# Redesigning a minibinder for a MarR family transcriptional regulator

The target is a MarR family transcriptional regulator from Actinomycetota.

Target sequence: MRNEPEPNWLDDEEMDAWIQVAILLSRLPHALDAQLLRDAQLTHFEYEVLASLSEAPDRTLRMSTLAELANGSLSRLSHVVTRLEKREWVQRRPCPEDGRYTNASLTGAGWDKVVETAPGYAANVRELVVDRLSRAQLRQLAAIGRRINGIPPGSRQPTAYRSSTTPDSKARD

Starting binder sequence: DMSEIEELLKKMEENVNNFIEEYEKLKKRLDEAEGDEKKRKKIRKEFRELLKAFFEEDREYREEFERLVDELFER

Folding the sequences together gives this model.
């Protein structure tokens, strides 16, 4: 009889859905990089760093906060920020309140670079994803994304409903 | 110069297209094996192996991309 349980393999529909995600995980990063490198001499990750800083208070974020863009890898982030510093778009400084922490700030030239780059990036995102979807599909995609990235399984927070007190999302741009 | 990066991106697109083609062949074989669970189980194992190979190849291309980007901007 059964001495060892079978893995809970994906069924055919589940596998097809996962395959579509796998294709997107390969194509989208390279397509985003291709446009930004061609038009702005930036990788997509570099642009995300600049854009995040541009939206931050005083255009400044702690390096540990920025590292969330790289799954918490300060090493990868620091490498990228070093390149952005050489191009004078970002400046690192010890945190004034506590010198053990490092802040990254967007310079005036970095701000100009974001403003110059954002329209082309938005157009590429439209071509790759947004304009291929109906309004209903776009809402479904957002709901799917929030669900996959959202509430952890088994969460029982009494105040879970205030977990997203952030104002309206950055759907614009 | 962007030429090496552009060639890498082209190769990556070709590999994605090859992956899609192989996936569709397996899916067709799976449909044709309706009622033969032994054959379907073997085909599903081939799906998992194909996907594992695709992710490994994707990782290798991403590593090469990062190397080329470093070379491009070290000037």

Every structure and binding effect described here is a computed prediction, not an experimental finding.

## 1. D70S

What does D70S in the binder do to the predicted strength of the complex? Nothing notable. On the binder's second helix, D70 hydrogen-bonds to target H79 and forms a salt bridge with target R83. Serine only grazes R83, and the bridge from binder E74 to target K86 also disappears. These polar links seem to add little, perhaps because water competes for them. The starting design remains the baseline.

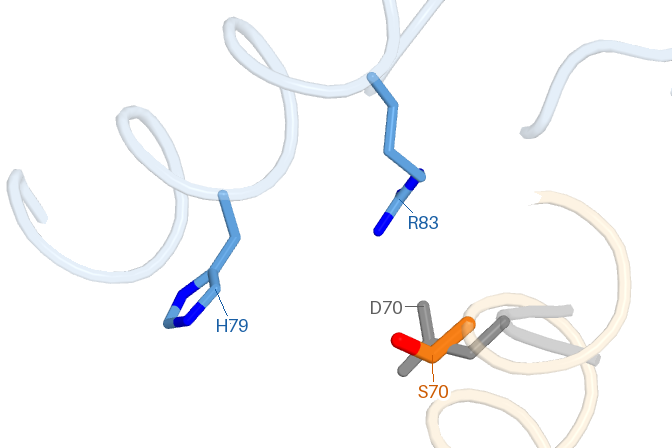
D70S near target H79 and R83, with the old side chain in gray, the new one in orange and target residues in blue. In every panel, a dashed line is a polar contact in that particular model; the discussion ignores those that don't recur across predictions.

## 2. E6F

Compare the E6F variant with the baseline: which is predicted to bind more tightly? The variant. Binder E6, on the first helix, has no lasting contact with the target, whereas phenylalanine rests against target A34, L37 and R38. The ring probably helps by covering the nonpolar alanine and leucine and the hydrocarbon stem of the arginine. E6F is carried forward into the baseline.

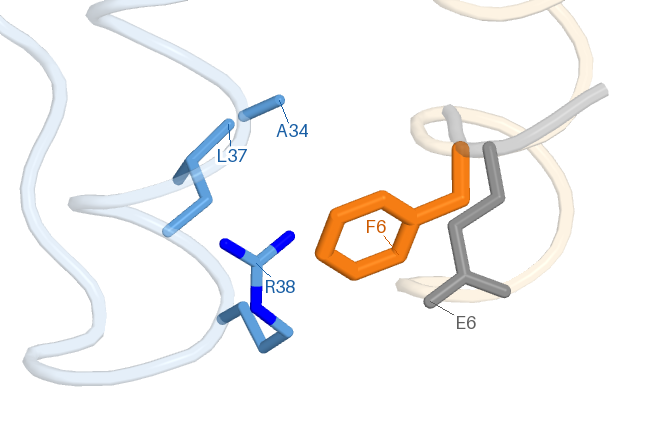
E6F with target A34, L37 and R38.

## 3. F55L and F65N

Now, F55L with F65N: good idea or bad idea? Bad idea; predicted binding drops. On the second helix, F55 lies against target W18 and A22, and F65 against target D33, L37 and T43. Leucine only brushes A22, and asparagine hardly reaches D33. Lost aromatic packing is the likely cause, though this trial cannot divide the blame. Neither substitution is kept.

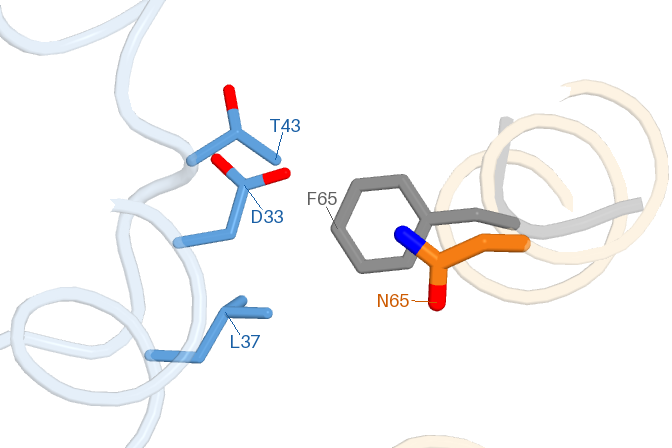
F65N with target D33, L37 and T43.

## 4. I20R and K27Y

Is modelled binding impaired by I20R with K27Y? Yes, severely. On the first helix, arginine keeps the contact that I20 makes with target I23, but brings a positive charge close to target R27. Binder K27 trades its salt bridge with target D16 for a tyrosine lying against that residue. Repulsion and the lost charge pair may both contribute, and the baseline stands.

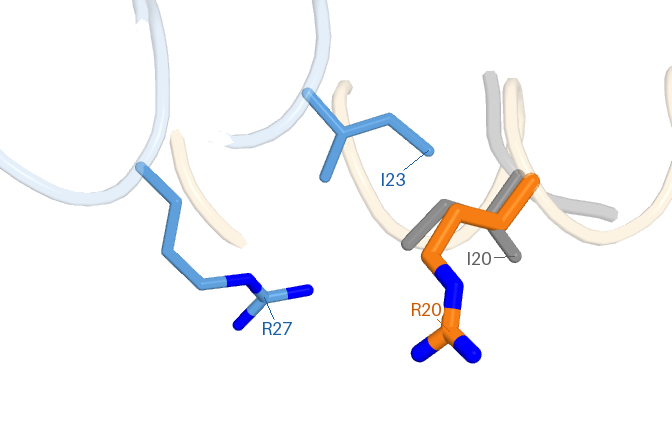
I20R with target I23 and R27.

## 5. E13Y and E66A

If you try E13Y with E66A, what would you anticipate for binding? The prediction is a decline. E13 on the first helix pairs with target R27, and E66 on the second with target R76. Tyrosine merely skims R27, alanine has no stable partner, and binder D58 stops packing against target S26. At least one of these acids probably matters as a counter-charge to arginine, and both stay.

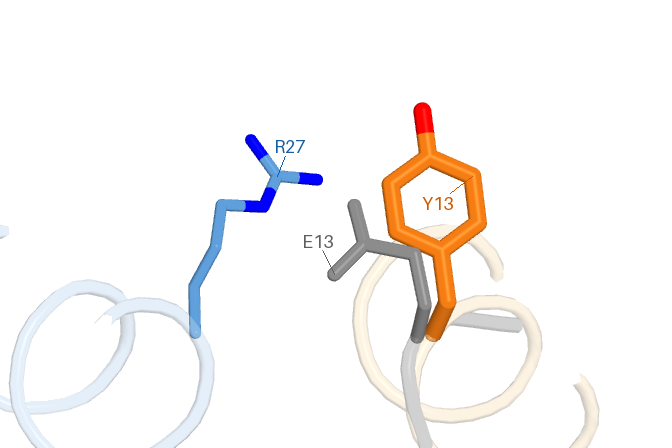
E13Y with target R27.

## 6. I20T

What does I20T do to the computed strength of the complex? It weakens it. Isoleucine sits against target I23, while the smaller, more polar threonine makes only glancing contact with target I23 and R27. Binder D58 gains a hydrogen bond to target H30, and binder E74 settles against target H79, but these do not compensate. Position 20 appears to need a well-fitted nonpolar side chain, and I20 stays.

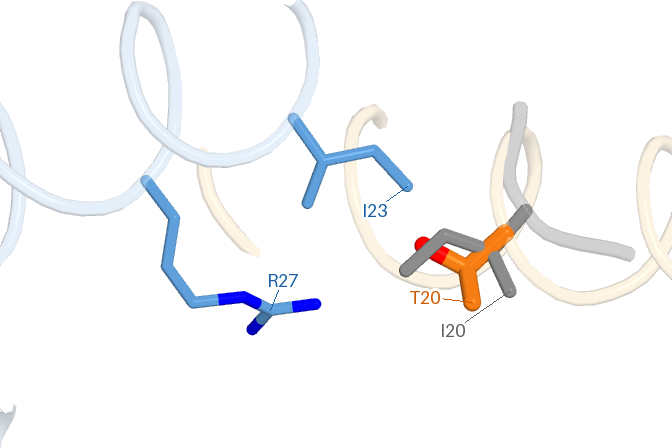
I20T with target I23 and R27.

## 7. R48L and L51R

Which is expected to bind more tightly, the baseline or a variant with R48L and L51R? The baseline, so it stands. On the second helix, R48 lies against target W9, a contact that leucine loses. Arginine at 51 still meets target I19, as L51 does, but puts a charge beside a nonpolar residue. Either change could be costly. Elsewhere, binder F47 gains packing with target M15 and I19, and binder K27 with target D16, while binder D58 loses its packing with target S26.

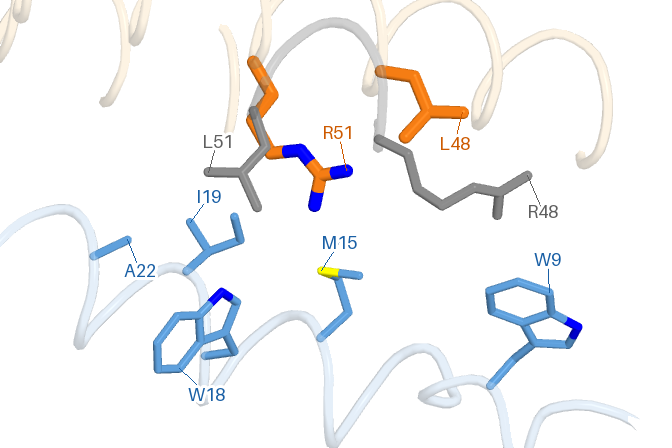
L51R and R48L with target W9, M15, W18, I19 and A22.

## 8. F54N

How about F54N: good idea or bad? Neither, really; predicted binding holds steady. F54 on the second helix leans on target S26, and asparagine hydrogen-bonds to it instead. Binder V16 also gains contact with that serine, and binder E13 gains a backbone hydrogen bond with target H30. Facing a small hydroxyl group, a polar partner seems to serve as well as a ring. Without a clear gain, the baseline keeps F54.

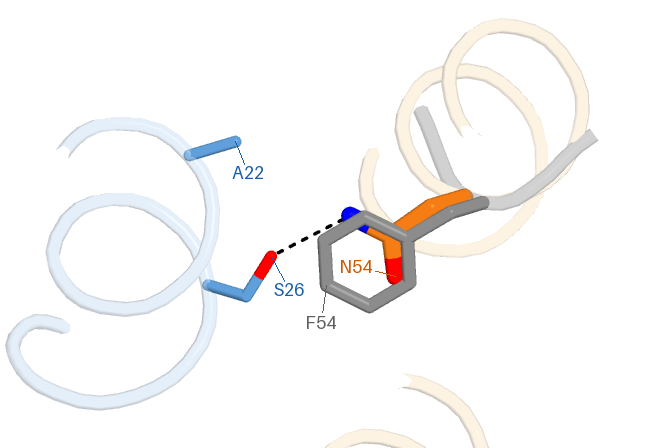
F54N with target A22 and S26.

## 9. D58L and F65S

Does predicted binding suffer from D58L with F65S? Yes, greatly. On the second helix, leucine at 58 still touches target S26 but cannot make the aspartate's hydrogen bond. Serine at 65 gives up the ring's hold on target D33, L37 and T43. Binder E13 also loses its bridge to target R27, although binder L9 gains a backbone hydrogen bond with target H30. The losses may add up, but neither substitution is isolated here. Both are dropped.

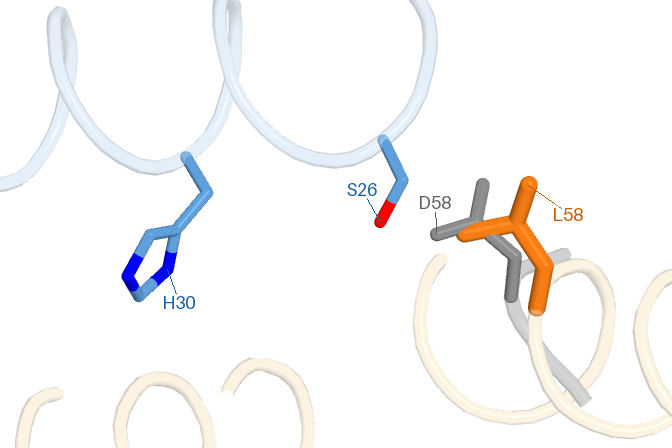
D58L with target S26 and H30.

## 10. L9H

What would you expect from L9H? A decline in modelled binding. Leucine and histidine at this first-helix position both sit against target H30 and A34, so the contacts do not explain the result. Possibly the polar ring is harder to bury there. L9 stays.

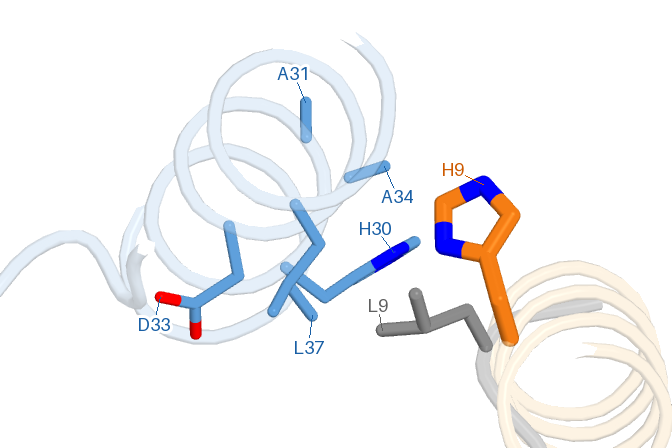
L9H with target H30, A31, D33, A34 and L37.

## 11. R48L

What does R48L alone do to the predicted strength of the complex? It weakens it. Leucine loses target W9 and only grazes target M15, and a new contact between binder F47 and M15 does not make up the difference. Arginine's long, positively charged side chain plausibly suits the electron-rich tryptophan ring. This substitution could thus account for the decline in trial 7, leaving the effect of L51R uncertain. R48 stays.

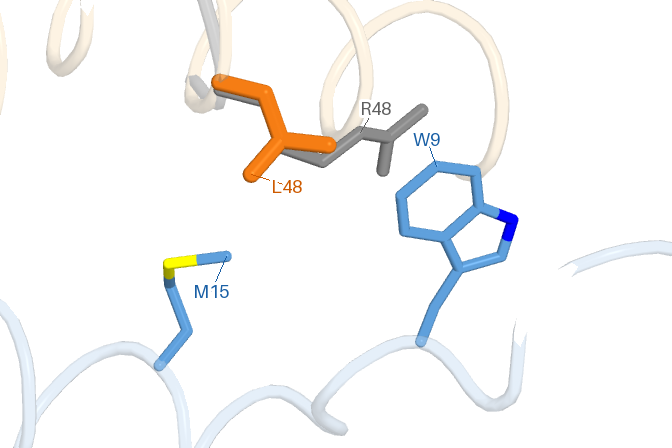
R48L with target W9 and M15.

## 12. F65N and E74I

Set a variant with F65N and E74I beside the baseline: which has the tighter computed binding? The baseline, by a wide margin. Asparagine again loses target L37 and T43 and scarcely meets target D33. In the binder's terminal loop, E74I exchanges a salt bridge with target K86 for packing against target H79 and R83. Every variant lacking F65 has fared worse, which points toward that ring, although each carries another substitution too. Neither change is kept.

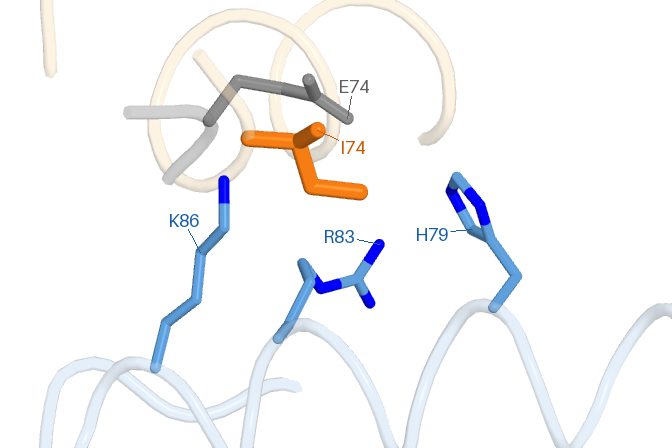
E74I with target H79, R83 and K86.

## 13. I20F and L51I

And I20F with L51I: a good move or a bad one? A bad one; predicted affinity falls sharply. Phenylalanine at 20 still meets target I23, and isoleucine at 51 keeps target I19 while adding target M15. Only the packing of binder D58 against target S26 is lost, so the contacts hardly explain so large a drop. A bulkier ring or a differently branched side chain may fit poorly despite being nonpolar. The baseline is unchanged.

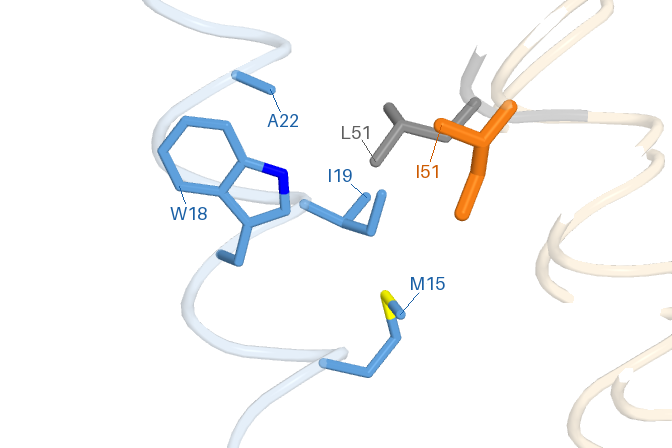
L51I with target M15, W18, I19 and A22.

## 14. R40K

Is binding impaired by R40K? No, it is predicted to be preserved. R40 on the second helix forms a salt bridge with target D12 that lysine does not maintain, while binder R62 gains contact with target P29. Binder R44 also pairs with D12, which may make the lost bridge dispensable. The baseline keeps R40.

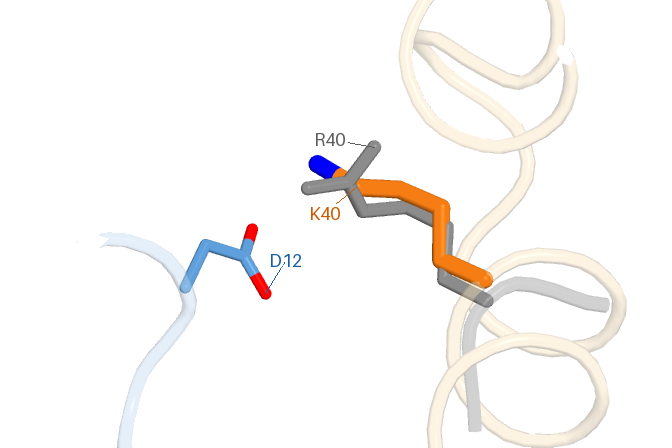
R40K with target D12.

## 15. F47I and D58S

If you try F47I with D58S, what outcome would you anticipate? An improvement in predicted binding. On the second helix, F47 has no settled target contact, whereas isoleucine nestles against target M15. Serine at 58 keeps the hydrogen bond to target S26 without the aspartate's packing, and binder E13 gains a backbone hydrogen bond with target H30. The benefit could come from covering the methionine, from a smaller, uncharged partner for S26, or from both. The two substitutions join E6F in the baseline.

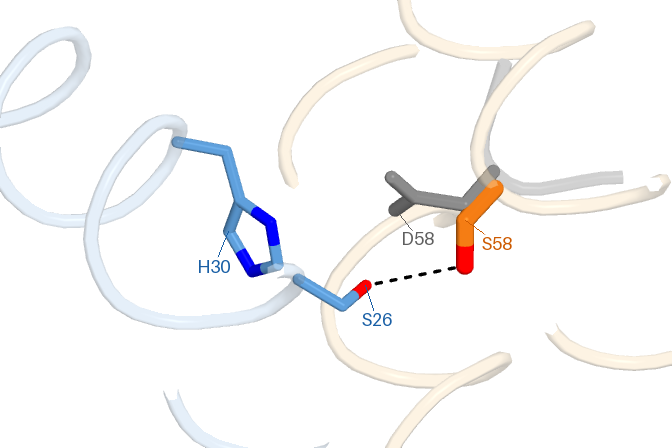
D58S with target S26 and H30.

## 16. K27R and F55L

What do K27R and F55L do to the modelled strength of the complex? Nothing notable. On the first helix, arginine replaces the lysine's salt bridge to target D16 with packing, and hydrogen-bonds to the backbone of target D12. Leucine at 55 again loses target W18 and only brushes target A22. This hints that F65N is the costlier change in trial 3, though the baseline differs and K27R could be offsetting a loss. Neither substitution is adopted.

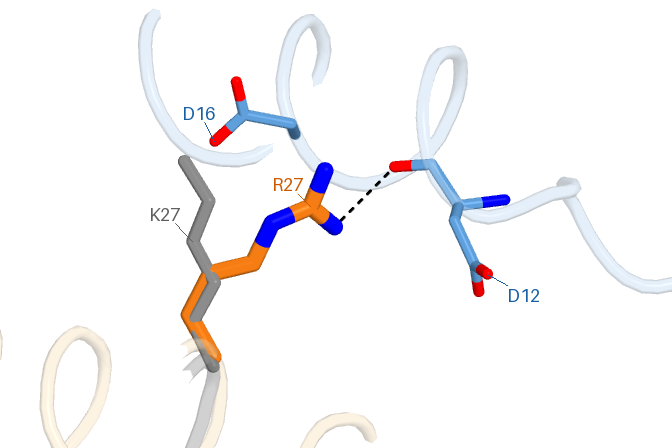
K27R with target D12 and D16.

## What this target wants from a binder

The best design overall carries E6F, F47I and D58S. It is predicted to bind better than the starting design, and its interface is modelled with confidence.

Final binder sequence: DMSEIFELLKKMEENVNNFIEEYEKLKKRLDEAEGDEKKRKKIRKEIRELLKAFFEESREYREEFERLVDELFER

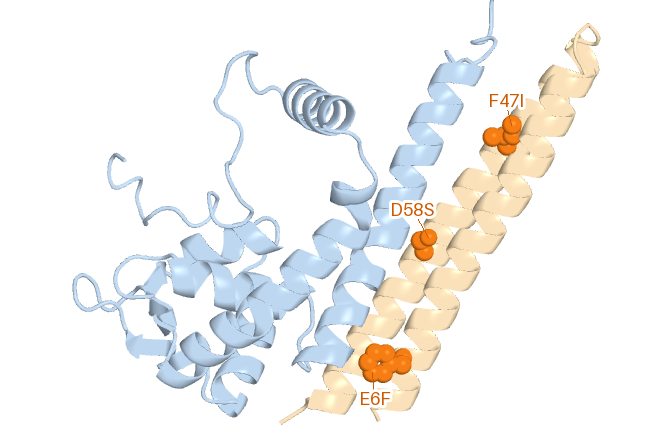
The whole final complex, with the target in pale blue, the binder in pale orange and the side chains that differ from the start as orange spheres.

The predictions favor well-fitted nonpolar side chains along both binder helices. On the first, that means phenylalanine at 6 against target L37 and R38, leucine at 9 against target H30 and A34, and isoleucine at 20 against target I23, each supported by a single substitution. On the second, they favor phenylalanine at 65 over target D33, L37 and T43, and isoleucine at 47 against target M15 together with a small hydrogen-bonding serine at 58 facing target S26, though this evidence comes from paired substitutions.

Among the binder's charged residues, the clearest preference is for arginine at 48 beside target W9. Keeping the acids at 13 and 66, opposite target R27 and R76, is also favored, at least as a pair. The salt bridges from binder positions 40 and 70 look more expendable, and position 54 accepts either phenylalanine or asparagine.

The predictions argue against polar replacements at binder positions 9 and 20, leucine at 48 and, less directly, small polar residues at 65 or a positive charge near target R27. Even exchanging nonpolar side chains at 20 and 51 together is predicted to be very costly, which suggests that this target is sensitive to their shape as well as their chemistry.